# Antibody Fv design against the Bacillaceae flagellar protein FliT

Target sequence: MEELLKGIYELTVKMKHCLHVGDFEDFEKLTDERNTLMSKVDEMKIKEKNYVYSSQEQQWLKNTLTIDQHMAPLLEEKLIETRVLLNQLKKQKQVSQQYRPIITQTSGIFLDSKR

Starting Fv, with heavy (HC) and light (LC) chains each numbered sequentially: VH: QVQLQQSGAELVKPGASVKLSCKASGYTFTSYYMYWVKQRPGQGLEWIGEINPKYGNTNFNEKFKSKATLTVDKSSSTAYMQLSSLTSEDSAVYYCTRGFILEYWGQGTLVTVSA VL: DIQMTQSPASLSVSVGETVTITCRASENVFNELAWYQQKQGKSPQLLVYAADKLMDGVPSRFSGSGSGTQYSLKINSLQSEDFGSYYCQHDYGGTYTFGGGTKLEIK

This is the structural model for those sequences.
């Protein structure tokens, strides 16, 4: 568990640095890698009902959430811009919902683990 | 060009309050957290706190929680910091800064607290 | 809170010399460490982020290194425009702490 949460944090830091330099392609690749690790965390939580995070694991989750919170305003702005463009092509509702789940899924996973 | 234009120097009496401004231009104001930093004459830098200009939520250095209040005006792309119950310890230059890393800085506002 | 201990507090050096400034964190900051230059009467300027990543436009004579709790800024072949104050800063864990600074003076 701890190695997965540390890996998620490290990918999140790299995602932040990608946004800093405007490298959205690498940001998306890193998001996919992070989602893979989050899926492994979810699998471990399903196998071990009533899993309790250690203090170190809670710290990794808190640090990741802080970075996500700092990124969120820009990502929400980019999602709004994409949704406006896709609505002009008359297919946008399903696609724009996909952009929101990435941010919400990340925050929801870590927010739920923070209880 | 990203620019942070701060308000002019302030000369104030002990026990008073002062409200400093930081006007942002060259980017979408609501997409990035705004940060505030204190520098006493001839001394180092201290982080005061941060504000999400989209939702108004804040986080503070514990030292400044009762001293500083952070607000924004979205319509003018301006961040504000109010300093209350001023003492000589509050005499400093105050900076606003923006970014996922603190890349863009205002020019600073000198506050002098003198009887 | 994570404390940052920066050394030395001041240096007197000549143009062309090589300088190393160190920063020690009280806890691991996982390379989330930045270096700033501040010239007298000016706002800080970011030189290095993520321990070793140079900002665009920063001369290659500047380099950052380190990991864990120990970090360094190295300036090779000092130029006259490099004199001023230097600060380290971590941005790990949602808080920001600056080192005490290093004043770099011309000899």
């Amino acid at each position: 568990m701890e190695e997965l949460l540390k890996g998620i944090y490290e990918l999140t830091v790299k995602m932040k640095h990608c946004l800093h330099v405007g490298d959205f392609e690498d940001f998306e690749k890193l998001t996919d890698e992070r989602n893979t690790l989050m899926s492994k965390v979810d699998e471990m939580k399903i196998k071990e009902k009533n899993y309790v995070y250690s203090s170190q694991e809670q710290q990794w989750l808190k640090n990741t959430l802080t970075i996500d919170q700092h990124m969120a305003p820009l990502l929400e702005e980019k999602l709004i811009e994409t949704r406006v463009l896709l609505n002009q092509l008359k297919k946008q509702k399903q696609v724009s919902q996909q952009y929101r789940p990435i941010i919400t899924q990340t925050s929801g996973i870590f927010l739920d683990s923070k209880r | 060009q990203v620019q942070l234009q701060q308000s002019g120097a302030e000369l104030v009496k002990p026990g008073a309050s002062v409200k400093l401004s930081c006007k942002a231009s060259g980017y979408t104001f609501t997409s990035y957290y705004m940060y505030w930093v204190k520098q006493r004459p001839g001394q180092g830098l201290e982080w005061i706190g941060e504000i999400n200009p989209k939702y108004g939520n804040t986080n503070f250095n514990e030292k400044f929680k009762s001293k500083a209040t952070l607000t924004v005006d979205k319509s003018s792309s301006t961040a504000y910091m109010q300093l209350s119950s001023l003492t000589s310890e509050d005499s400093a230059v105050y900076y606003c800064t923006r970014g996922f890393i603190l890349e863009y800085w205002g020019q600073g506002t000198l506050v002098t607290v003198s009887a | 809170d994570i404390q940052m201990t920066q050394s030395p507090a001041s240096l007197s050096v000549s143009v062309g010399e090589t300088v190393t400034i160190t920063c020690r964190a009280s806890e691991n900051v996982f390379n989330e460490l930045a270096w700033y230059q501040q010239k007298q009467g000016k706002s800080p300027q970011l030189l290095v982020y993520a321990a070793d990543k140079l900002m665009d436009g920063v001369p290659s004579r500047f380099s950052g290194s380190g990991s864990g709790t120990q970090y360094s800024l190295k300036i090779n072949s000092l130029q006259s425009e490099d004199f001023g104050s230097y600060y380290c800063q971590h941005d790990y864990g949602g808080t920001y702490t600056f080192g005490g600074g290093t004043k770099l003076e011309i000899k």

All structures and binding changes here are computed predictions, not experimental observations.

## Mutant 1: HC T28K + HC F100Y

HC T28K + HC F100Y: predicted binding far down against the reference, the starting Fv. HC Thr28 rests on target Glu77, and HC Phe100 sits among target Lys16, Leu19, His70, Met71 and Leu74. The mutant has no reliable docking geometry. A hydroxyl may be costly in that largely hydrophobic pocket, but the changes are not tested separately.

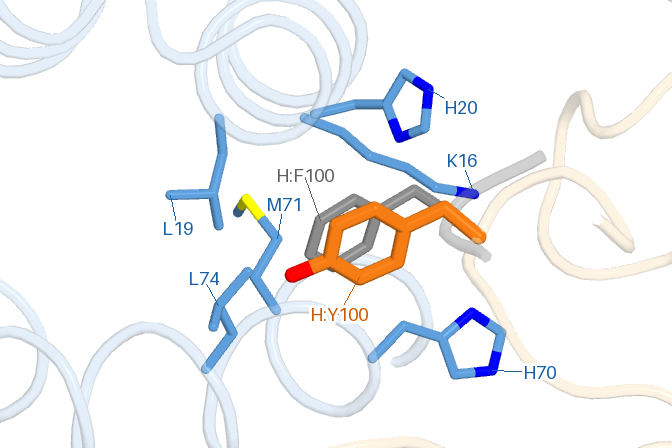
HC F100Y near target Leu19, His70, Met71 and Leu74, with the old side chain gray, the new one orange and target residues blue. Dashes in these pictures mark polar contacts in a single prediction; the text counts only contacts that most of the models share.

## Mutant 2: HC Y35R

When HC Y35R is applied, binding should weaken. Both side chains only graze target His70, but the Fv shifts. LC Phe30 gains target Glu10, Val13 and Lys14, while HC Ser31 and Tyr32 lose target Leu74, including Ser31's backbone hydrogen bond. The new packing apparently does not repay that loss.

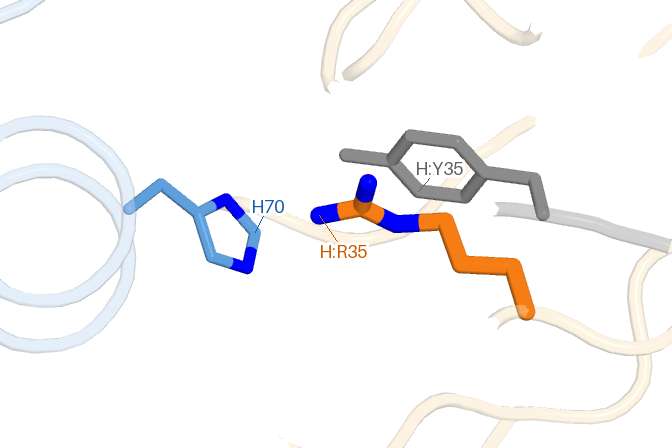
HC Y35R beside target His70.

## Mutant 3: HC Y32W + HC Y33E

With HC Y32W + HC Y33E, predicted binding comes out much weaker than the reference's. HC Tyr32 lies against target Leu74, and HC Tyr33 covers target Gln69, His70 and Pro73. The mutant cannot be placed with confidence. Glutamate may replace that broad ring poorly, or tryptophan may crowd the helix.

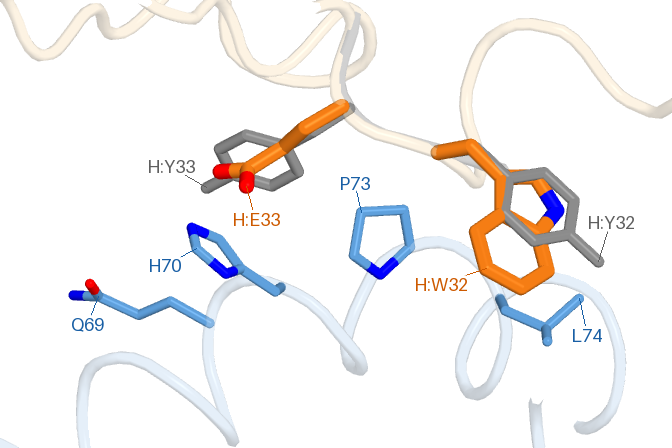
HC Y32W + HC Y33E laid onto the reference pose, with target Gln69, His70, Pro73 and Leu74.

## Mutant 4: HC F100L + LC F30Y

HC F100L + LC F30Y: predicted binding up on the reference. HC Leu100 keeps target Leu19, His70 and Met71 but gives up Lys16 and Leu74. LC Tyr30 keeps target Trp60 and also reaches Lys6. Leucine may fit the pocket more comfortably, or tyrosine's reach may help; the credit cannot be divided. Both carry forward into the new reference.

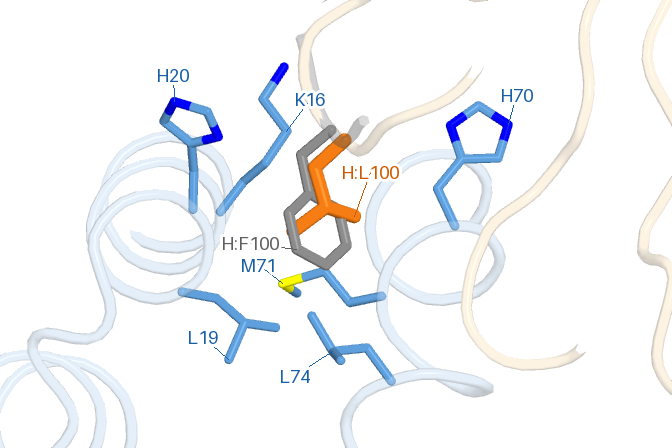
HC F100L among target Lys16, Leu19, His70, Met71 and Leu74.

## Mutant 5: HC T30L + HC N52F

When HC T30L + HC N52F is applied, binding should weaken sharply. HC Thr30 and Asn52 both just brush target Pro73, and their replacements leave no trustworthy pose. Larger hydrophobic groups may lack room here or disturb the loops.

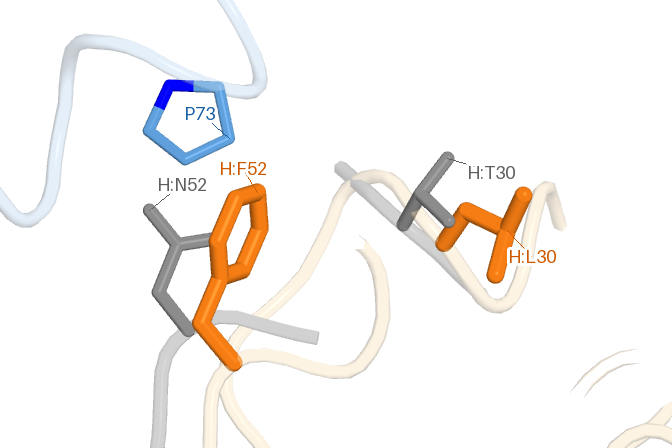
HC T30L + HC N52F around target Pro73.

## Mutant 6: LC Y92F

With LC Y92F, modelled binding comes out stronger than the reference's. Without its hydroxyl, the ring stays on target Tyr9 and Trp60 but leaves Asn63. LC Glu32 and the LC Gly93 backbone now hydrogen-bond to target Tyr9. In exchange, LC Glu32 loses its salt bridge to target Lys16 and hydrogen bond to His17, and HC Leu100 loses target His70. A nonpolar ring plausibly settles better on this aromatic patch. This mutant becomes the reference.

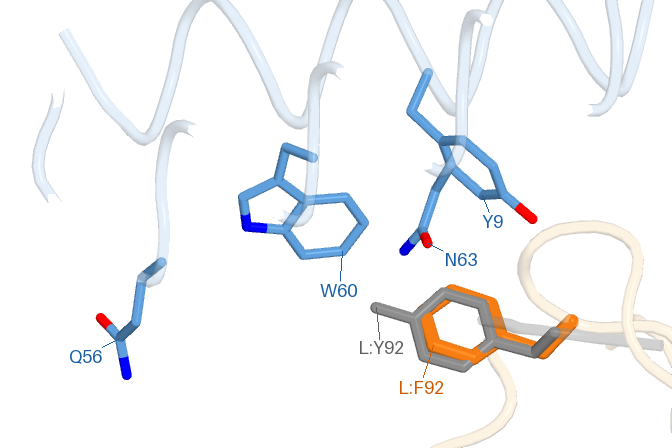
LC Y92F with target Tyr9, Trp60 and Asn63.

## Mutant 7: HC N57D + HC I101V

HC N57D + HC I101V: predicted binding flat. HC position 57 makes no lasting target contact with either residue. HC Val101 leans on target His20 as isoleucine does, and HC Leu100 joins it there, perhaps offsetting the smaller side chain. Neither change is kept.

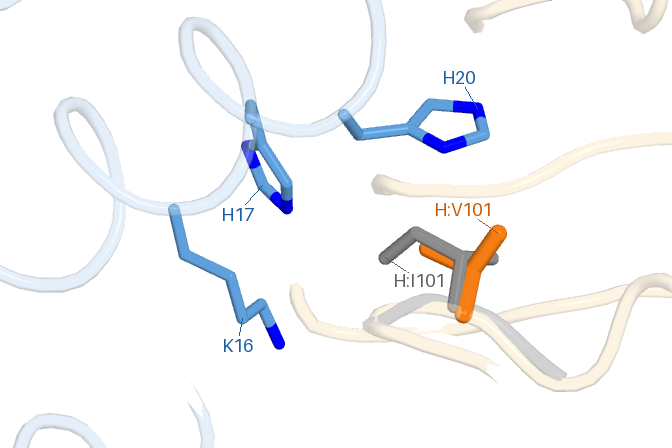
HC I101V near target Lys16, His17 and His20.

## Mutant 8: LC M55E

When LC M55E is applied, binding should stay about the same. LC Met55 only skims target His20, whereas glutamate hydrogen-bonds to it, as HC Glu103 now does too. The cost of stripping water from the carboxylates may cancel the gain. The reference stands.

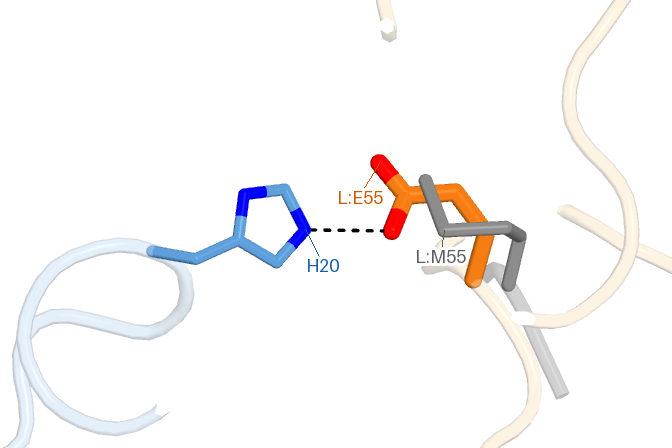
LC M55E beside target His20.

## Mutant 9: HC N57D + LC M55E

With HC N57D + LC M55E, predicted binding comes out about equal to the reference's. HC Asp57 stays clear of the target, while LC Glu55 and HC Glu103 again bond to target His20. HC Ile101 gains target Lys16, but LC Glu32 and Gly93 release target Tyr9. The exchange appears even, and neither change is kept.

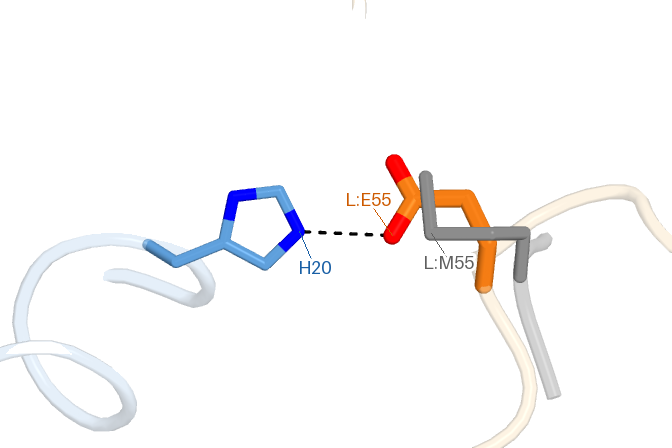
LC M55E with target His20.

## Mutant 10: HC E103D + LC M55E

HC E103D + LC M55E: computed binding level with the reference. Both positions go from grazing target His20 to engaging it, HC Asp103 by packing and LC Glu55 by a hydrogen bond. HC Leu100 regains target His70, and LC Glu32 returns to target Lys16 and His17 as it and LC Gly93 leave Tyr9. These arrangements seem comparable, and the reference stands.

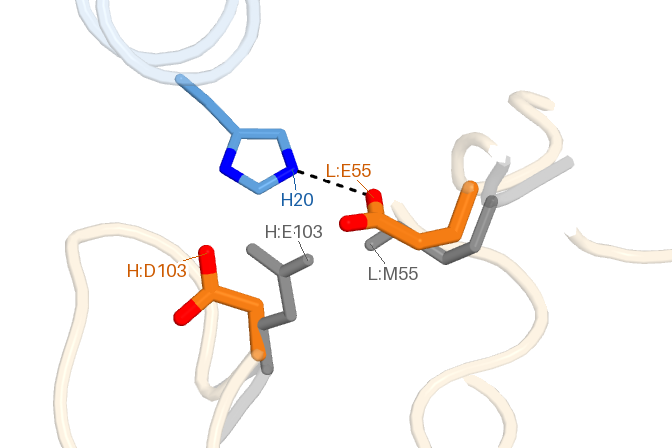
HC E103D + LC M55E around target His20.

## Mutant 11: HC I101V

When HC I101V is applied alone, binding should hold roughly steady. Valine keeps the contact with target His20, which HC Leu100 again picks up. Isoleucine's extra carbon appears dispensable, but removing it gains nothing, so it stays.

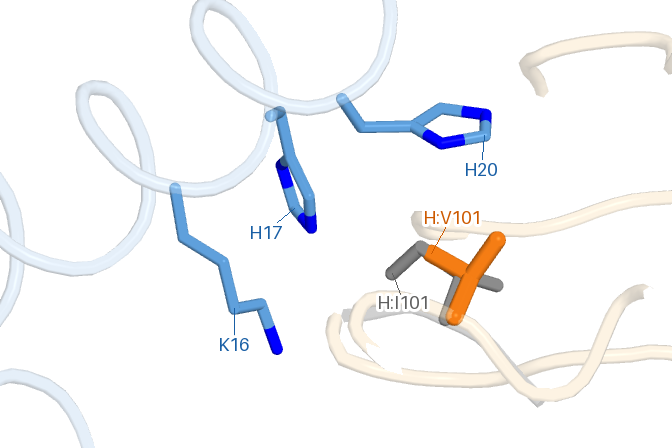
HC I101V with target Lys16, His17 and His20.

## Mutant 12: HC Y33T + HC K54Y

With HC Y33T + HC K54Y, predicted binding comes out far weaker. No dependable pose emerges. Threonine is probably too small to cover target Gln69, His70 and Pro73 as HC Tyr33 does, and tyrosine cannot reproduce HC Lys54's salt bridge to target Glu76. Either loss could be responsible.

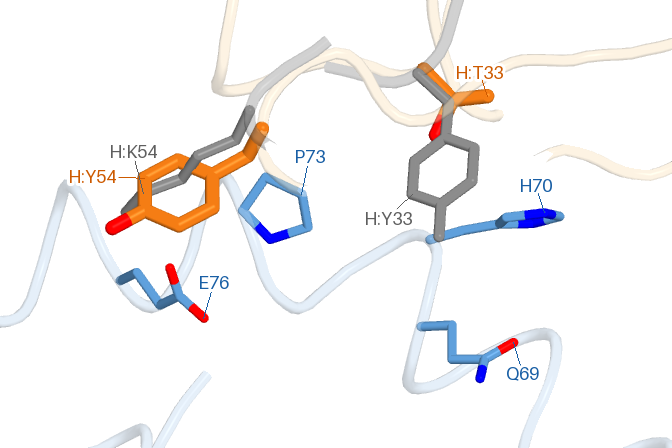
HC Y33T + HC K54Y laid onto the reference pose, with target Gln69, His70, Pro73 and Glu76.

## Mutant 13: HC Y35W + HC E50N

HC Y35W + HC E50N: predicted binding steeply down. HC Glu50 packs against and hydrogen-bonds to target His70, which HC Tyr35 grazes. Neither replacement holds a target contact, and the Fv shifts. LC Glu32 and Gly93 leave target Tyr9, with Glu32 turning to target Lys16. Losing the bond to His70 may matter, but so may replacing Tyr35, as mutant 2 suggests.

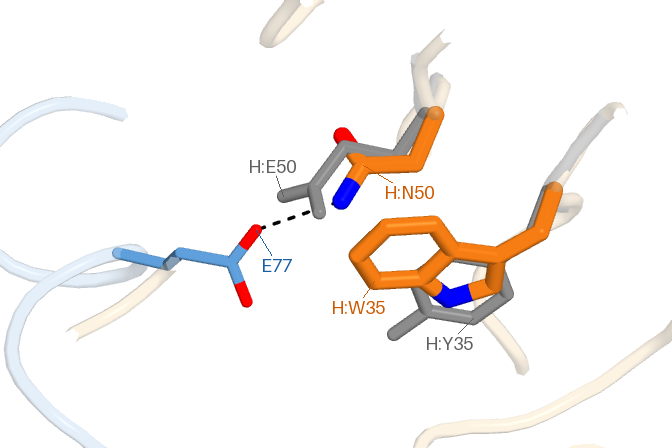
HC Y35W + HC E50N near target Glu77, with the reference binder laid onto the new pose.

## Mutant 14: LC E32K + LC F92Y

When LC E32K + LC F92Y is applied, binding should fall a long way. LC Glu32 bonds to target Tyr9 and touches Val13, while LC Phe92 rests on target Tyr9 and Trp60. The mutant's placement is uncertain. Earlier designs dock with LC Tyr92, so the charge reversal near target Lys16 is the likelier culprit, though it is not isolated.

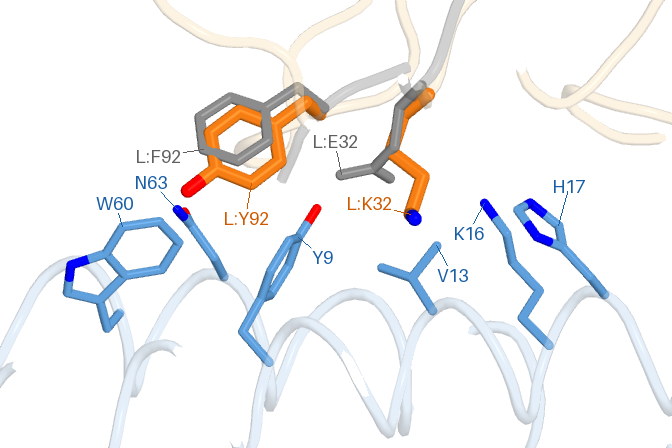
LC E32K + LC F92Y laid onto the reference pose, with target Tyr9, Val13, Lys16 and Trp60.

## Mutant 15: HC T30D

With HC T30D, modelled binding comes out about equal to the reference's. Aspartate, like threonine, scarcely reaches target Pro73. HC Lys54 now packs against that proline and bonds to its backbone, without evident benefit. The change is not kept.

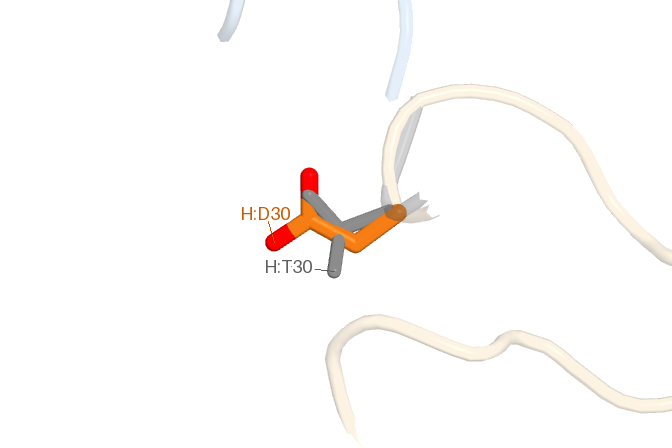
HC T30D, with no target residue close enough to be drawn.

## Mutant 16: HC S31A

HC S31A: predicted binding essentially unchanged. Alanine loses serine's hydrogen bond to target Glu77 but keeps the packing on target Leu74 and Glu77 and the backbone bond to Leu74. The hydroxyl seems to contribute little. The reference stands.

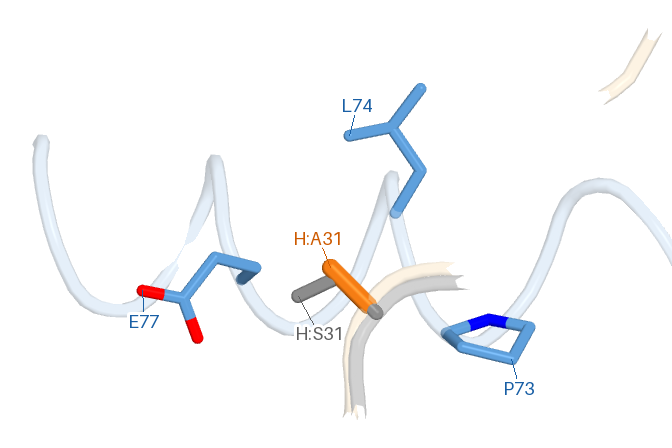
HC S31A with target Pro73, Leu74 and Glu77.

## Mutant 17: HC I101P + LC Y30F

When HC I101P + LC Y30F is applied, binding should weaken greatly. HC position 101 loses target His20, and LC position 30 loses target Lys6 and Trp60. As the Fv shifts, HC Tyr33, Glu50 and Leu100 lose packing on target Pro73, His70 and Leu19 respectively, though LC Glu32 regains target Lys16. The starting Fv docks with LC Phe30, so proline may be distorting CDR-H3, but this is not tested alone.

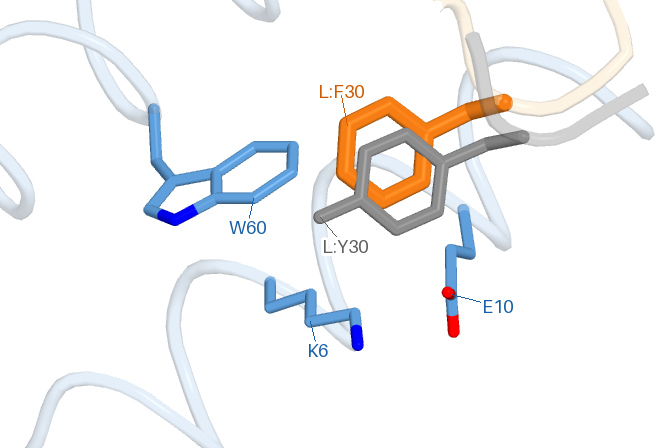
LC Y30F with target Lys6, Glu10 and Trp60.

## The resulting design and what FliT wants

The best design is mutant 6, carrying HC F100L + LC F30Y + LC Y92F. It has a confidently modelled interface and far better predicted binding than the start.

Final sequence: VH: QVQLQQSGAELVKPGASVKLSCKASGYTFTSYYMYWVKQRPGQGLEWIGEINPKYGNTNFNEKFKSKATLTVDKSSSTAYMQLSSLTSEDSAVYYCTRGLILEYWGQGTLVTVSA VL: DIQMTQSPASLSVSVGETVTITCRASENVYNELAWYQQKQGKSPQLLVYAADKLMDGVPSRFSGSGSGTQYSLKINSLQSEDFGSYYCQHDFGGTYTFGGGTKLEIK

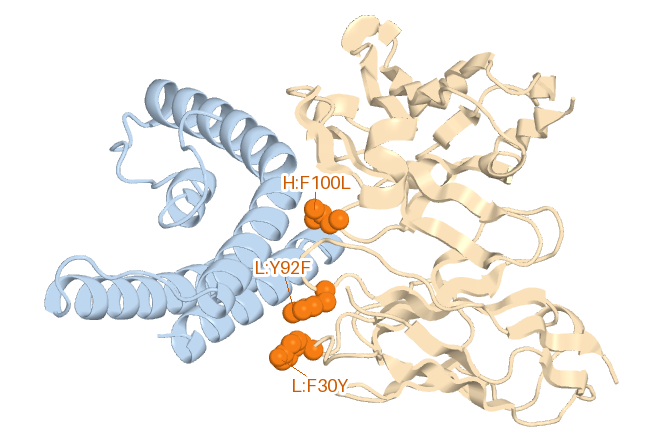
The whole final complex, with the target pale blue, the binder pale orange and side chains that differ from the start as orange spheres.

The predictions favor hydrophobic packing on FliT's helices, supported by polar partners. On the heavy chain, that means Leu100 against target Leu19 and Met71, Ile101 or valine on target His20, and Tyr32 and Tyr33 along target Gln69 to Leu74. HC Glu50 pairs with target His70, HC Lys54 and Tyr55 with target Glu76, and a small HC residue 31 offers its backbone to target Leu74.

On the light chain, they favor Phe92 on target Tyr9 and Trp60, the only gain traced to a single change, with Tyr30 spanning target Lys6 and Trp60. Acidic LC Glu32 and Asp91 suit target Tyr9 and Lys16.

Extra acids around target His20 bring no predicted benefit. The predictions argue against arginine at HC 35. On the evidence of paired changes only, they also discourage replacing HC Tyr33, Glu50 or Lys54, adding bulk at HC 30 and 52, and placing tyrosine at HC 100, proline at HC 101 or lysine at LC 32.